# Fitting a helical minibinder to a DUF4116 protein

The target is a DUF4116 domain-containing protein from Neochlamydia sp. TUME1, or possibly one domain of it: MRLSSKTVRRFIMLLAQHYRIIGKSFLALFKKKGLALQYASEELRNHEEIVLAAVQQDSRALRYASHKLQKDLKPMVRQEQTNL

The starting design is a minibinder of 76 residues: DLAVVRRALRRLEAADARGEDVLEDVLEFRKLLPAELEEAIENGASEETIRTLSRYNSRFKAILPRVERRLRRRAQ

Folding the sequences together gives this model.
């Protein structure tokens, strides 16, 4: 069956909504259980917003983030602790 | 539960491999995965459950660019 331009645009909107919905669900998980980050896929452990939520819940979660995010976020985590 | 999400994902992957219209399969998986994540959060998500749902999410996301390209070509 040939698909219309409206169908393609609707499908693209549904894909964007999917990323938002799933991102919110994983964010909620890691806001409650930051150390669960160790069980997440490599893609999720390299997702800055998700990792930040996990680390904010439990700073030990930082070690399970991707190597890049560990380096990028370590100074910020240390600074937040010293500003108490 | 996880078996329902797994079957929906396998059905989507099979239809995608055959080049079929996957819109309904995408819509179904899009509803199932968030629902399972919310249930897992409420039930004290196990290690196995989190790993599995994370992997299913990654497999689903890997399909989407291919499906989008196919749809754009057909719509011209």
């Amino acid at each position: 069956m040939r698909l219309s331009s409206k169908t393609v645009r609707r499908f693209i909107m549904l894909l964007a909504q999917h990323y938002r919905i799933i991102g919110k669900s994983f964010l909620a998980l890691f806001k409650k259980k930051g150390l669960a980050l160790q069980y997440a896929s490599e893609e999720l452990r390299n997702h800055e917003e998700i990792v930040l939520a996990a680390v904010q819940q439990d700073s030990r979660a930082l070690r399970y983030a991707s190597h890049k995010l560990q380096k990028d976020l370590k100074p910020m985590v240390r600074q937040e602790q010293t500003n108490l | 539960d996880l078996a329902v999400v797994r079957r929906a994902l396998r059905r989507l992957e099979a239809a995608d491999a055959r080049g079929e219209d996957v819109l309904e399969d995408v819509l179904e998986f899009r509803k199932l995965l968030p629902a399972e994540l919310e249930e897992a959060i409420e039930n004290g998500a196990s290690e196995e459950t989190i790993r599995t749902l994370s992997r299913y999410n990654s497999r689903f996301k890997a399909i989407l660019p291919r499906v989008e390209r196919r749809l754009r070509r057909r719509a011209q």

The site on the target is mostly helical. Its nonpolar and aromatic residues include Phe11, Leu15, Tyr19, Ile22, Phe26 and Leu44, with polar His18, Ser41 and Glu43 among them.

All structures and binding outcomes here are computer predictions, not measurements. Each variant is made from the best design so far, called the incumbent, and compared with it. Replacements always refer to the binder.

## 1. S58H+F60S

What does S58H+F60S do to predicted affinity for the target? It reduces it. Both replacements lie in binder helix 3, where one adds a ring and the other removes one. Neither this variant nor the starting design can be placed reliably on the target, so contacts offer no explanation.

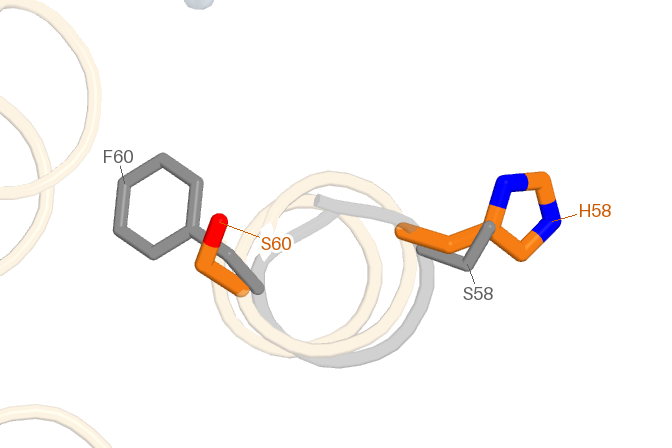
S58H+F60S with the old binder laid onto the new pose, old side chains in gray and new in orange; target residues, blue in close-ups, are too distant to be drawn here. The close-ups each come from a single predicted structure, whose polar contacts are dashed; the discussion ignores those that don't recur across predictions.

## 2. I50L+S54M+N57V

Does I50L+S54M+N57V disrupt the binder's modelled association with the target? Yes, predicted association suffers. Two polar side chains in binder helix 3 become nonpolar and an isoleucine becomes leucine, but the greasier surface yields no well-defined complex.

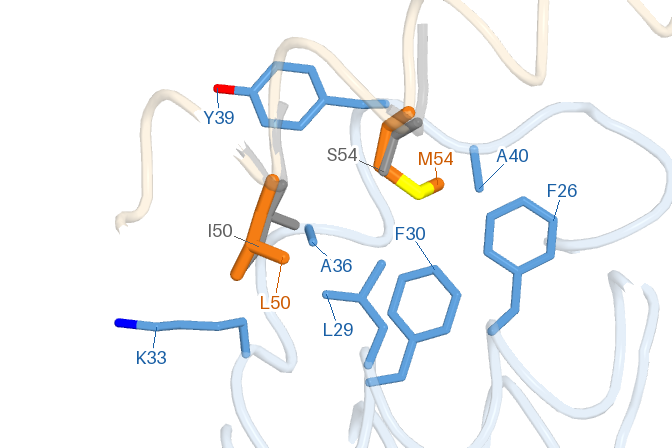
S54M and I50L, with the old binder laid onto the new pose, near target Phe26, Leu29, Ala36 and Tyr39.

## 3. F60T

Is the F60T variant predicted to strengthen or weaken binding? It is predicted to weaken it. The binder's placement remains uncertain, but with the phenylalanine alone replaced, the result suggests that a large nonpolar side chain is useful here.

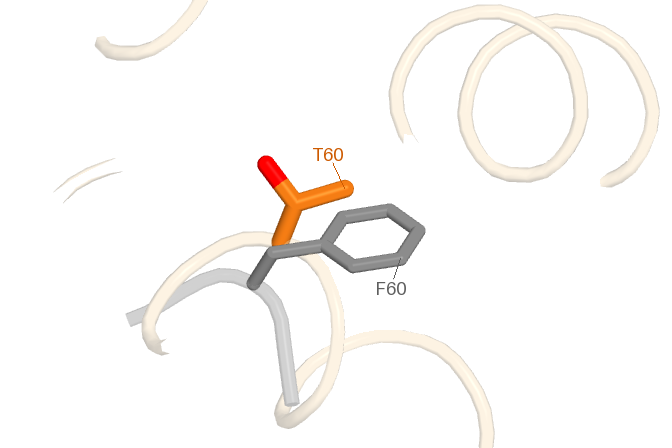
F60T with the old binder laid onto the new pose and no target residue near enough to draw.

## 4. V26I+R51N+N57V

Is V26I+R51N+N57V expected to increase affinity? No, a decrease is expected. The variant enlarges a side chain in binder helix 2, while helix 3 loses a positive charge and gains a valine. Without a dependable arrangement of the two chains, the cause stays open.

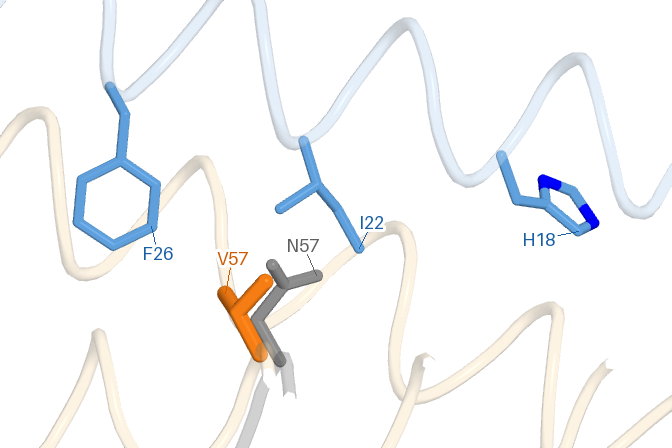
N57V beside target His18, Ile22 and Phe26.

## 5. L53F

What does L53F do to computed affinity? It lowers it. An aromatic ring at this point in binder helix 3 leaves the docking unresolved, so there are no contacts to interpret. The starting design remains the incumbent.

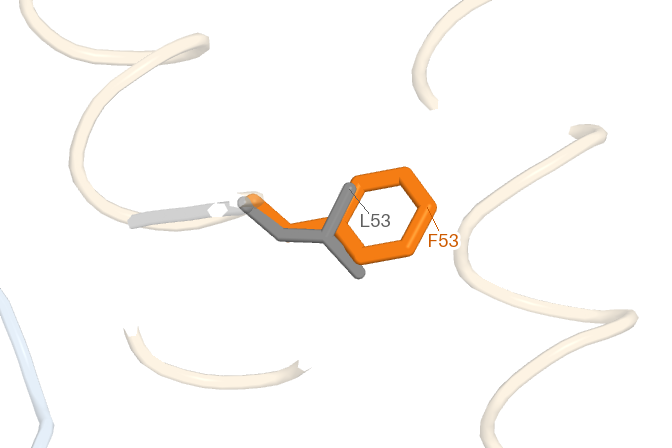
L53F, with no target residue close enough to show.

## 6. N57Y

Does N57Y disrupt predicted association with the target? No, modelled association is greatly promoted, and the variant becomes the incumbent.

The binder now takes up a definite position, with its new Tyr57 in helix 3 resting against target Ile22, Phe26 and Leu44. Asparagine is short and polar, whereas tyrosine offers a broad ring that can span such a nonpolar patch, which probably anchors the complex. The earlier variants with valine here did not achieve this, hinting that reach and shape matter, although both carried other replacements.

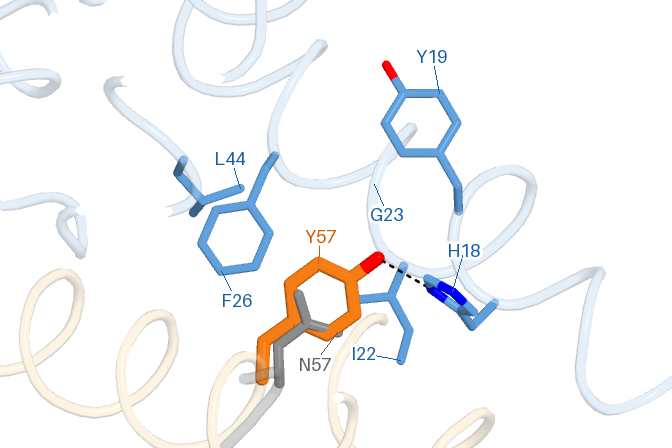
N57Y among target His18, Tyr19, Ile22, Gly23, Phe26 and Leu44.

## 7. S54A

Is S54A predicted to strengthen or weaken binding? It is predicted to weaken it sharply.

Binder Ser54, about one helical turn from Tyr57, fits against target Phe26, Ala40 and Ser41 and forms a hydrogen bond with the backbone of that Ser41. With alanine, the binder no longer has a reliable placement. Since only the hydroxyl is removed, its hydrogen bond is probably an important part of the fit.

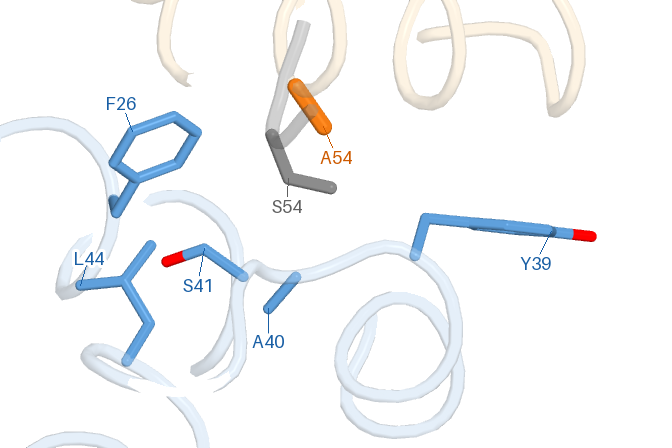
S54A near target Phe26, Tyr39, Ala40, Ser41 and Leu44.

## 8. L27I+S58D

Is L27I+S58D expected to increase affinity? Yes, an increase is expected, and both replacements join N57Y in the incumbent.

In binder helix 2, Ile27 meets target His18, whereas leucine had no lasting contact. In helix 3, Asp58 keeps the serine's hydrogen bond to target Ser41 but loses the one to target Glu43, now lying against it despite their shared negative charge. Binder Tyr57 also gains a hydrogen bond to the backbone of target Gly23, while other contacts come and go. The gains may outweigh the repulsion, but neither replacement can be credited alone.

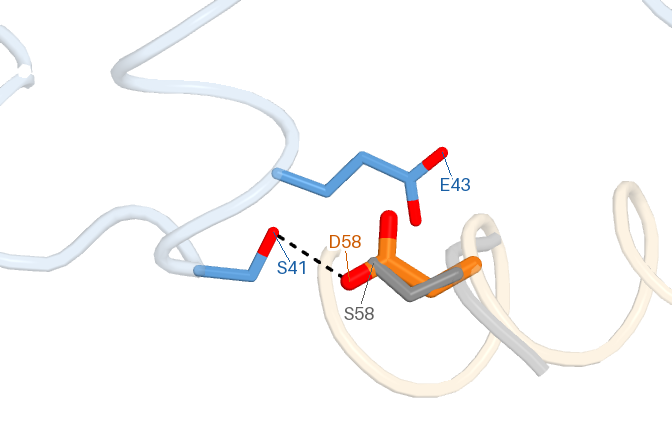
S58D beside target Ser41 and Glu43.

## 9. R55K+K61R+L71D

What does R55K+K61R+L71D do to predicted affinity? It reduces it greatly.

Binder Leu71, toward the end of helix 3, covers target Val8 and Phe11, and aspartate gives up both contacts. Putting a charge against that nonpolar patch is the likeliest cost, though it is not tested alone. Binder Arg61 keeps the salt bridge to target Glu43 but leans on target His18 instead of Tyr19, and binder position 55 stays marginal. Some helix 2 contacts also disappear.

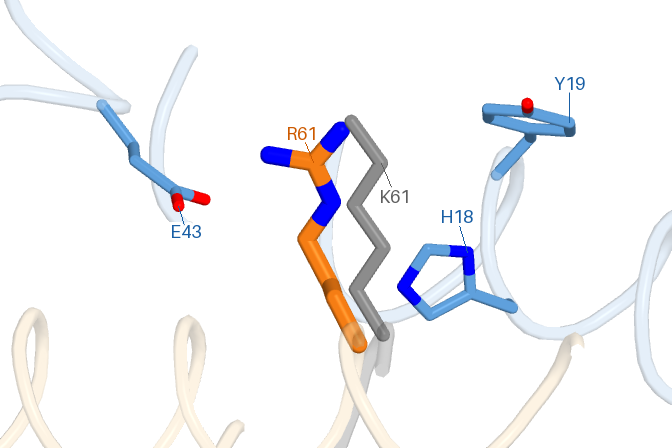
K61R near target His18, Tyr19 and Glu43.

## 10. R51K+L71M

Does R51K+L71M disrupt modelled association? No, predicted association is essentially unaffected, and the incumbent stays.

Binder position 51 only grazes target Tyr39 with either side chain. Binder Met71 preserves the leucine's contacts with target Val8 and Phe11 and reaches target Leu3 too. The patch seems to accept either nonpolar residue, and the extra contact brings no evident benefit.

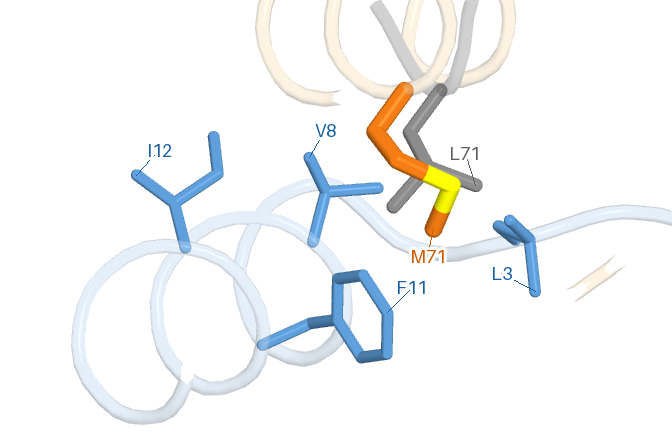
L71M beside target Leu3, Val8, Phe11 and Ile12.

## 11. P34M+S54L

Is P34M+S54L predicted to strengthen or weaken binding? Much weaker binding is predicted.

In the incumbent, Pro34 of helix 2 touches target Ile22, and Ser54 nestles among target Phe26, Ala40, Ser41 and Leu44. The variant has no trustworthy docking. Leucine cannot make the serine's side-chain hydrogen bond and may crowd its niche, although the methionine could also contribute.

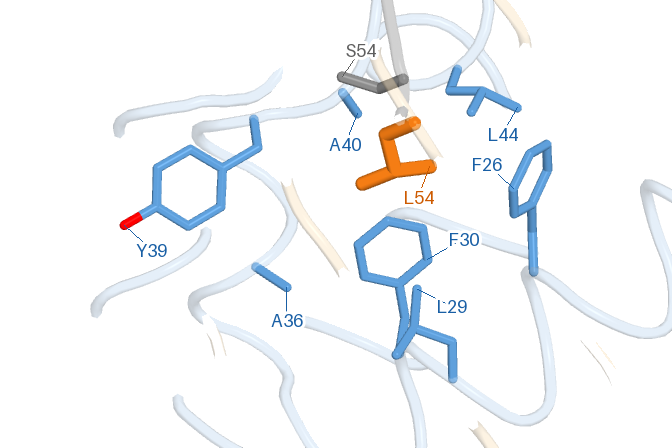
S54L with nearby target residues including Phe26, Tyr39, Ala40 and Leu44.

## 12. Y57N

Is Y57N expected to increase affinity? No, a large decrease is expected.

Binder Tyr57 lies against target Tyr19, Ile22, Gly23, Phe26 and Leu44, and forms hydrogen bonds to the target backbone at Tyr19 and Gly23. Asparagine trades all this for a hydrogen bond to target His18, and the contacts of binder helix 2 shift. This reversal supports the view that the tyrosine holds the interface in register.

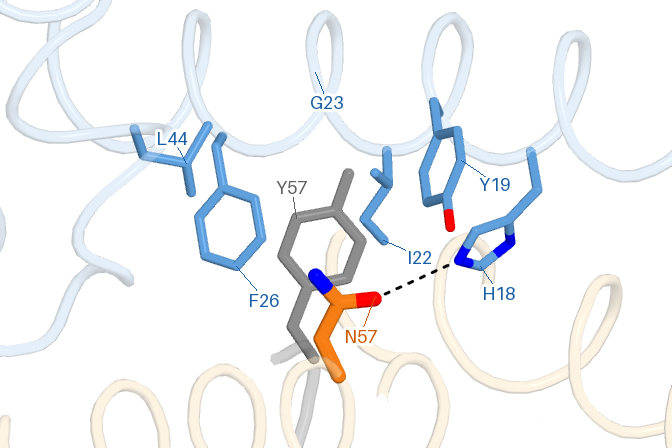
Y57N amid target His18, Tyr19, Ile22, Gly23, Phe26 and Leu44.

## 13. D21S+F29E+P34N

What does D21S+F29E+P34N do to computed affinity? It lowers it substantially.

Binder Phe29 and Pro34 both cover target Ile22. Their successors do not: Glu29 makes no consistent contact, and Asn34 forms a hydrogen bond to target Ser25. Binder position 21, in a loop, loses only a glancing touch on target Phe11. Uncovering target Ile22 is a plausible cause, as is the loss of binder Tyr57's hydrogen bond to target Gly23, but the effects cannot be separated.

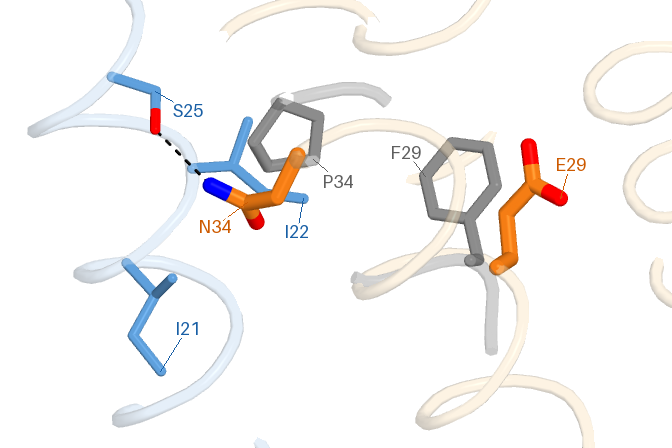
P34N and F29E near target Ile21, Ile22 and Ser25.

## 14. F60L

Does F60L disrupt predicted association? Yes, modelled association is weaker.

Binder Phe60 spans target Tyr19 and Ile22, while leucine reaches only Tyr19. Nearby binder Leu64 also loses target Leu15, and new contacts at the end of helix 3 apparently do not compensate. Together with F60T, this suggests that the position benefits from the breadth of a phenyl ring.

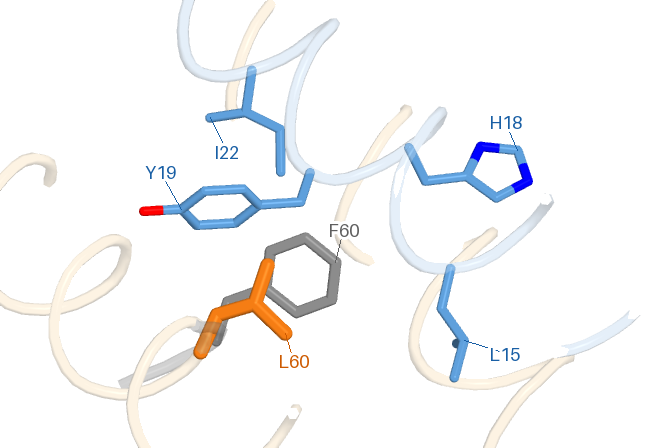
F60L beside target Leu15, His18, Tyr19 and Ile22.

## 15. R30E

Is R30E predicted to strengthen or weaken binding? It is predicted to weaken it.

Binder Arg30, in helix 2, lies along target His18, Ile21 and Ile22 and forms a hydrogen bond with the histidine. Glutamate keeps the packing but not the bond. Arginine donates hydrogen bonds whereas glutamate accepts them, so the lost donor or the reversed charge probably explains the decline.

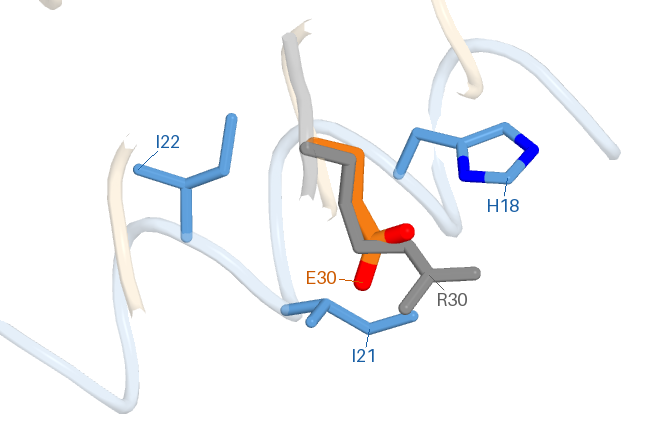
R30E next to target His18, Ile21 and Ile22.

## 16. P34R+E47R+S54A

Is P34R+E47R+S54A expected to increase affinity? No, a steep decrease is expected.

Binder position 34 moves its contact from target Ile22 to Ile21, and binder position 47 stays against target Tyr39. Binder Ala54 still touches target Phe26 and Ser41, but loses target Ala40, Leu44 and the backbone hydrogen bond. Because S54A was very costly by itself, it is the leading suspect.

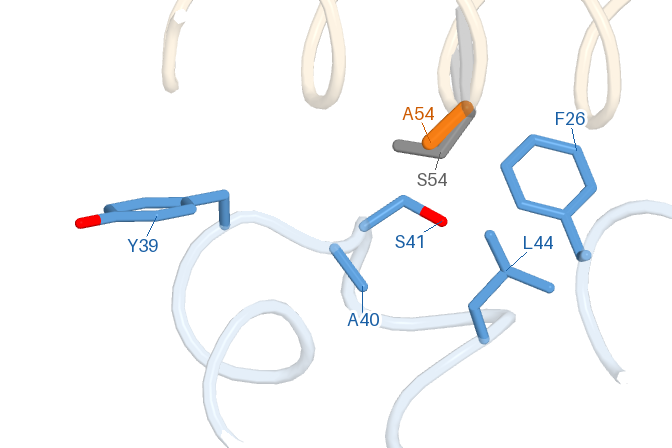
S54A among target Phe26, Tyr39, Ala40, Ser41 and Leu44.

## 17. S54W+F60W

What does S54W+F60W do to predicted affinity? It reduces it severely.

With both tryptophans in helix 3, the binder's position on the target becomes uncertain. The largest side chain probably cannot fit where serine met the backbone of target Ser41. Whether binder position 60 alone could accept tryptophan against target Tyr19 and Ile22 remains unknown.

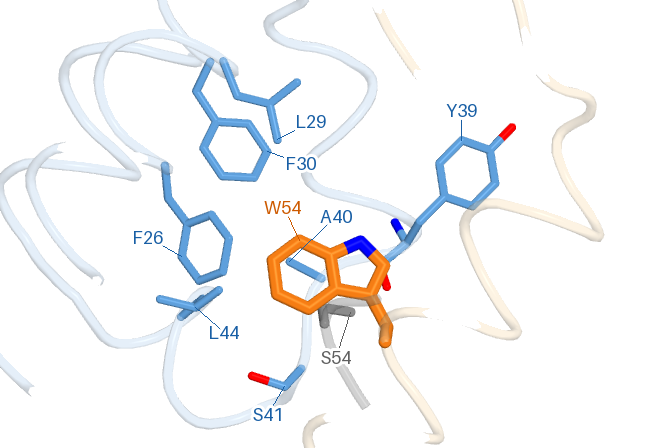
S54W with surrounding target residues including Phe26, Ala40, Ser41 and Leu44.

## 18. L33M+P34R+E42D

Does L33M+P34R+E42D disrupt modelled association? No, predicted association is promoted, and all three helix 2 replacements enter the incumbent.

Binder Met33 keeps the leucine's contacts with target Ile22 and Phe26. Binder Arg34 rests on target Ile21 instead of Ile22, and binder Asp42 brushes target Lys32, where glutamate had no regular partner. Elsewhere, binder Ile41 gains target Ala28 and binder Ile50 gains target Ala36 and Ala40, while some packing farther along helix 3 is lost.

Closer seating of this end of the helix pair may explain the gain, though no replacement is isolated. The presence of P34R here also strengthens the case against S54A in variant 16.

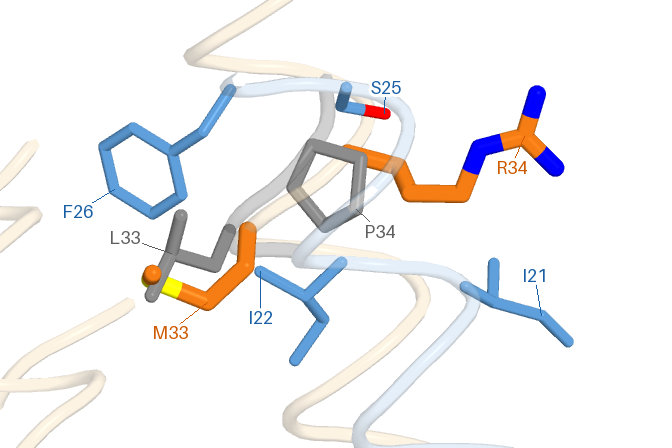
L33M and P34R near target Ile21, Ile22, Ser25 and Phe26.

## 19. R34Q

Is R34Q predicted to strengthen or weaken binding? Neither; predicted binding stays about the same, and the incumbent keeps its arginine.

Glutamine rests on target Ile21 just as arginine does. Both have a nonpolar stem beneath a polar tip, so a positive charge appears unnecessary here.

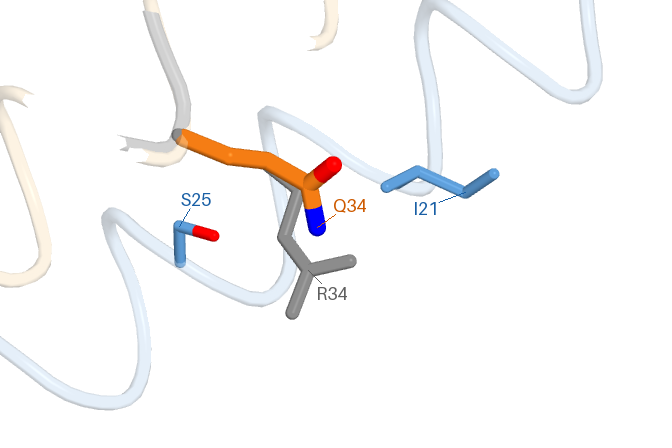
R34Q beside target Ile21 and Ser25.

## What this target wants from a binder

The best design is variant 18, which carries L27I+L33M+P34R+E42D+N57Y+S58D. It has a confidently modelled interface and is predicted to bind far better than the starting design.

Its sequence is: DLAVVRRALRRLEAADARGEDVLEDVIEFRKLMRAELEEAIDNGASEETIRTLSRYYDRFKAILPRVERRLRRRAQ

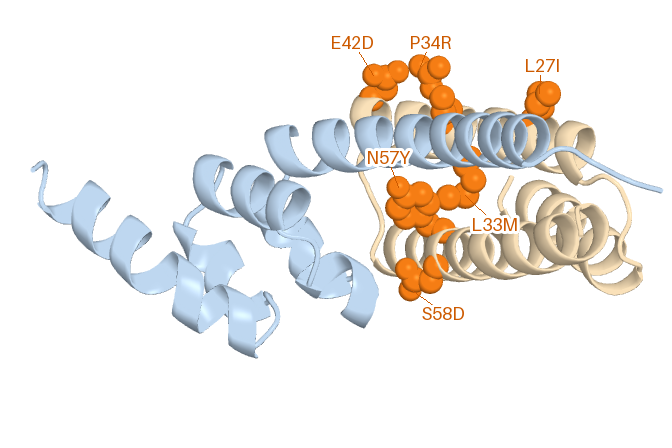
The whole final complex, with the target in pale blue, the binder in pale orange and side chains that differ from the start as orange spheres.

Above all, the predictions favor two residues in binder helix 3. Tyr57 sets its ring against target Ile22, Phe26 and Leu44 while bonding to the target backbone at Tyr19 and Gly23. Binder Ser54 supplies a small side chain whose hydroxyl reaches the backbone of target Ser41, and every variant that replaces it fares worse.

Around these, the predictions favor a phenyl ring at binder position 60, spanning target Tyr19 and Ile22, and arginine at binder position 30, bonding to target His18. Combined replacements suggest, less firmly, keeping nonpolar side chains at binder positions 29 and 33 over target Ile22, and leucine or methionine at binder position 71 over target Val8 and Phe11. Binder position 34 accepts either arginine or glutamine. The best design also pairs its Asp58 with target Ser41 and its Lys61 with target Glu43, though neither position is tested alone.

The predictions argue against shrinking the binder's aromatic residues at 57 and 60, removing the hydroxyl or adding bulk at 54, and reversing the charge at 30. They probably also disfavor acidic side chains at binder positions 29 and 71, which face nonpolar parts of the target.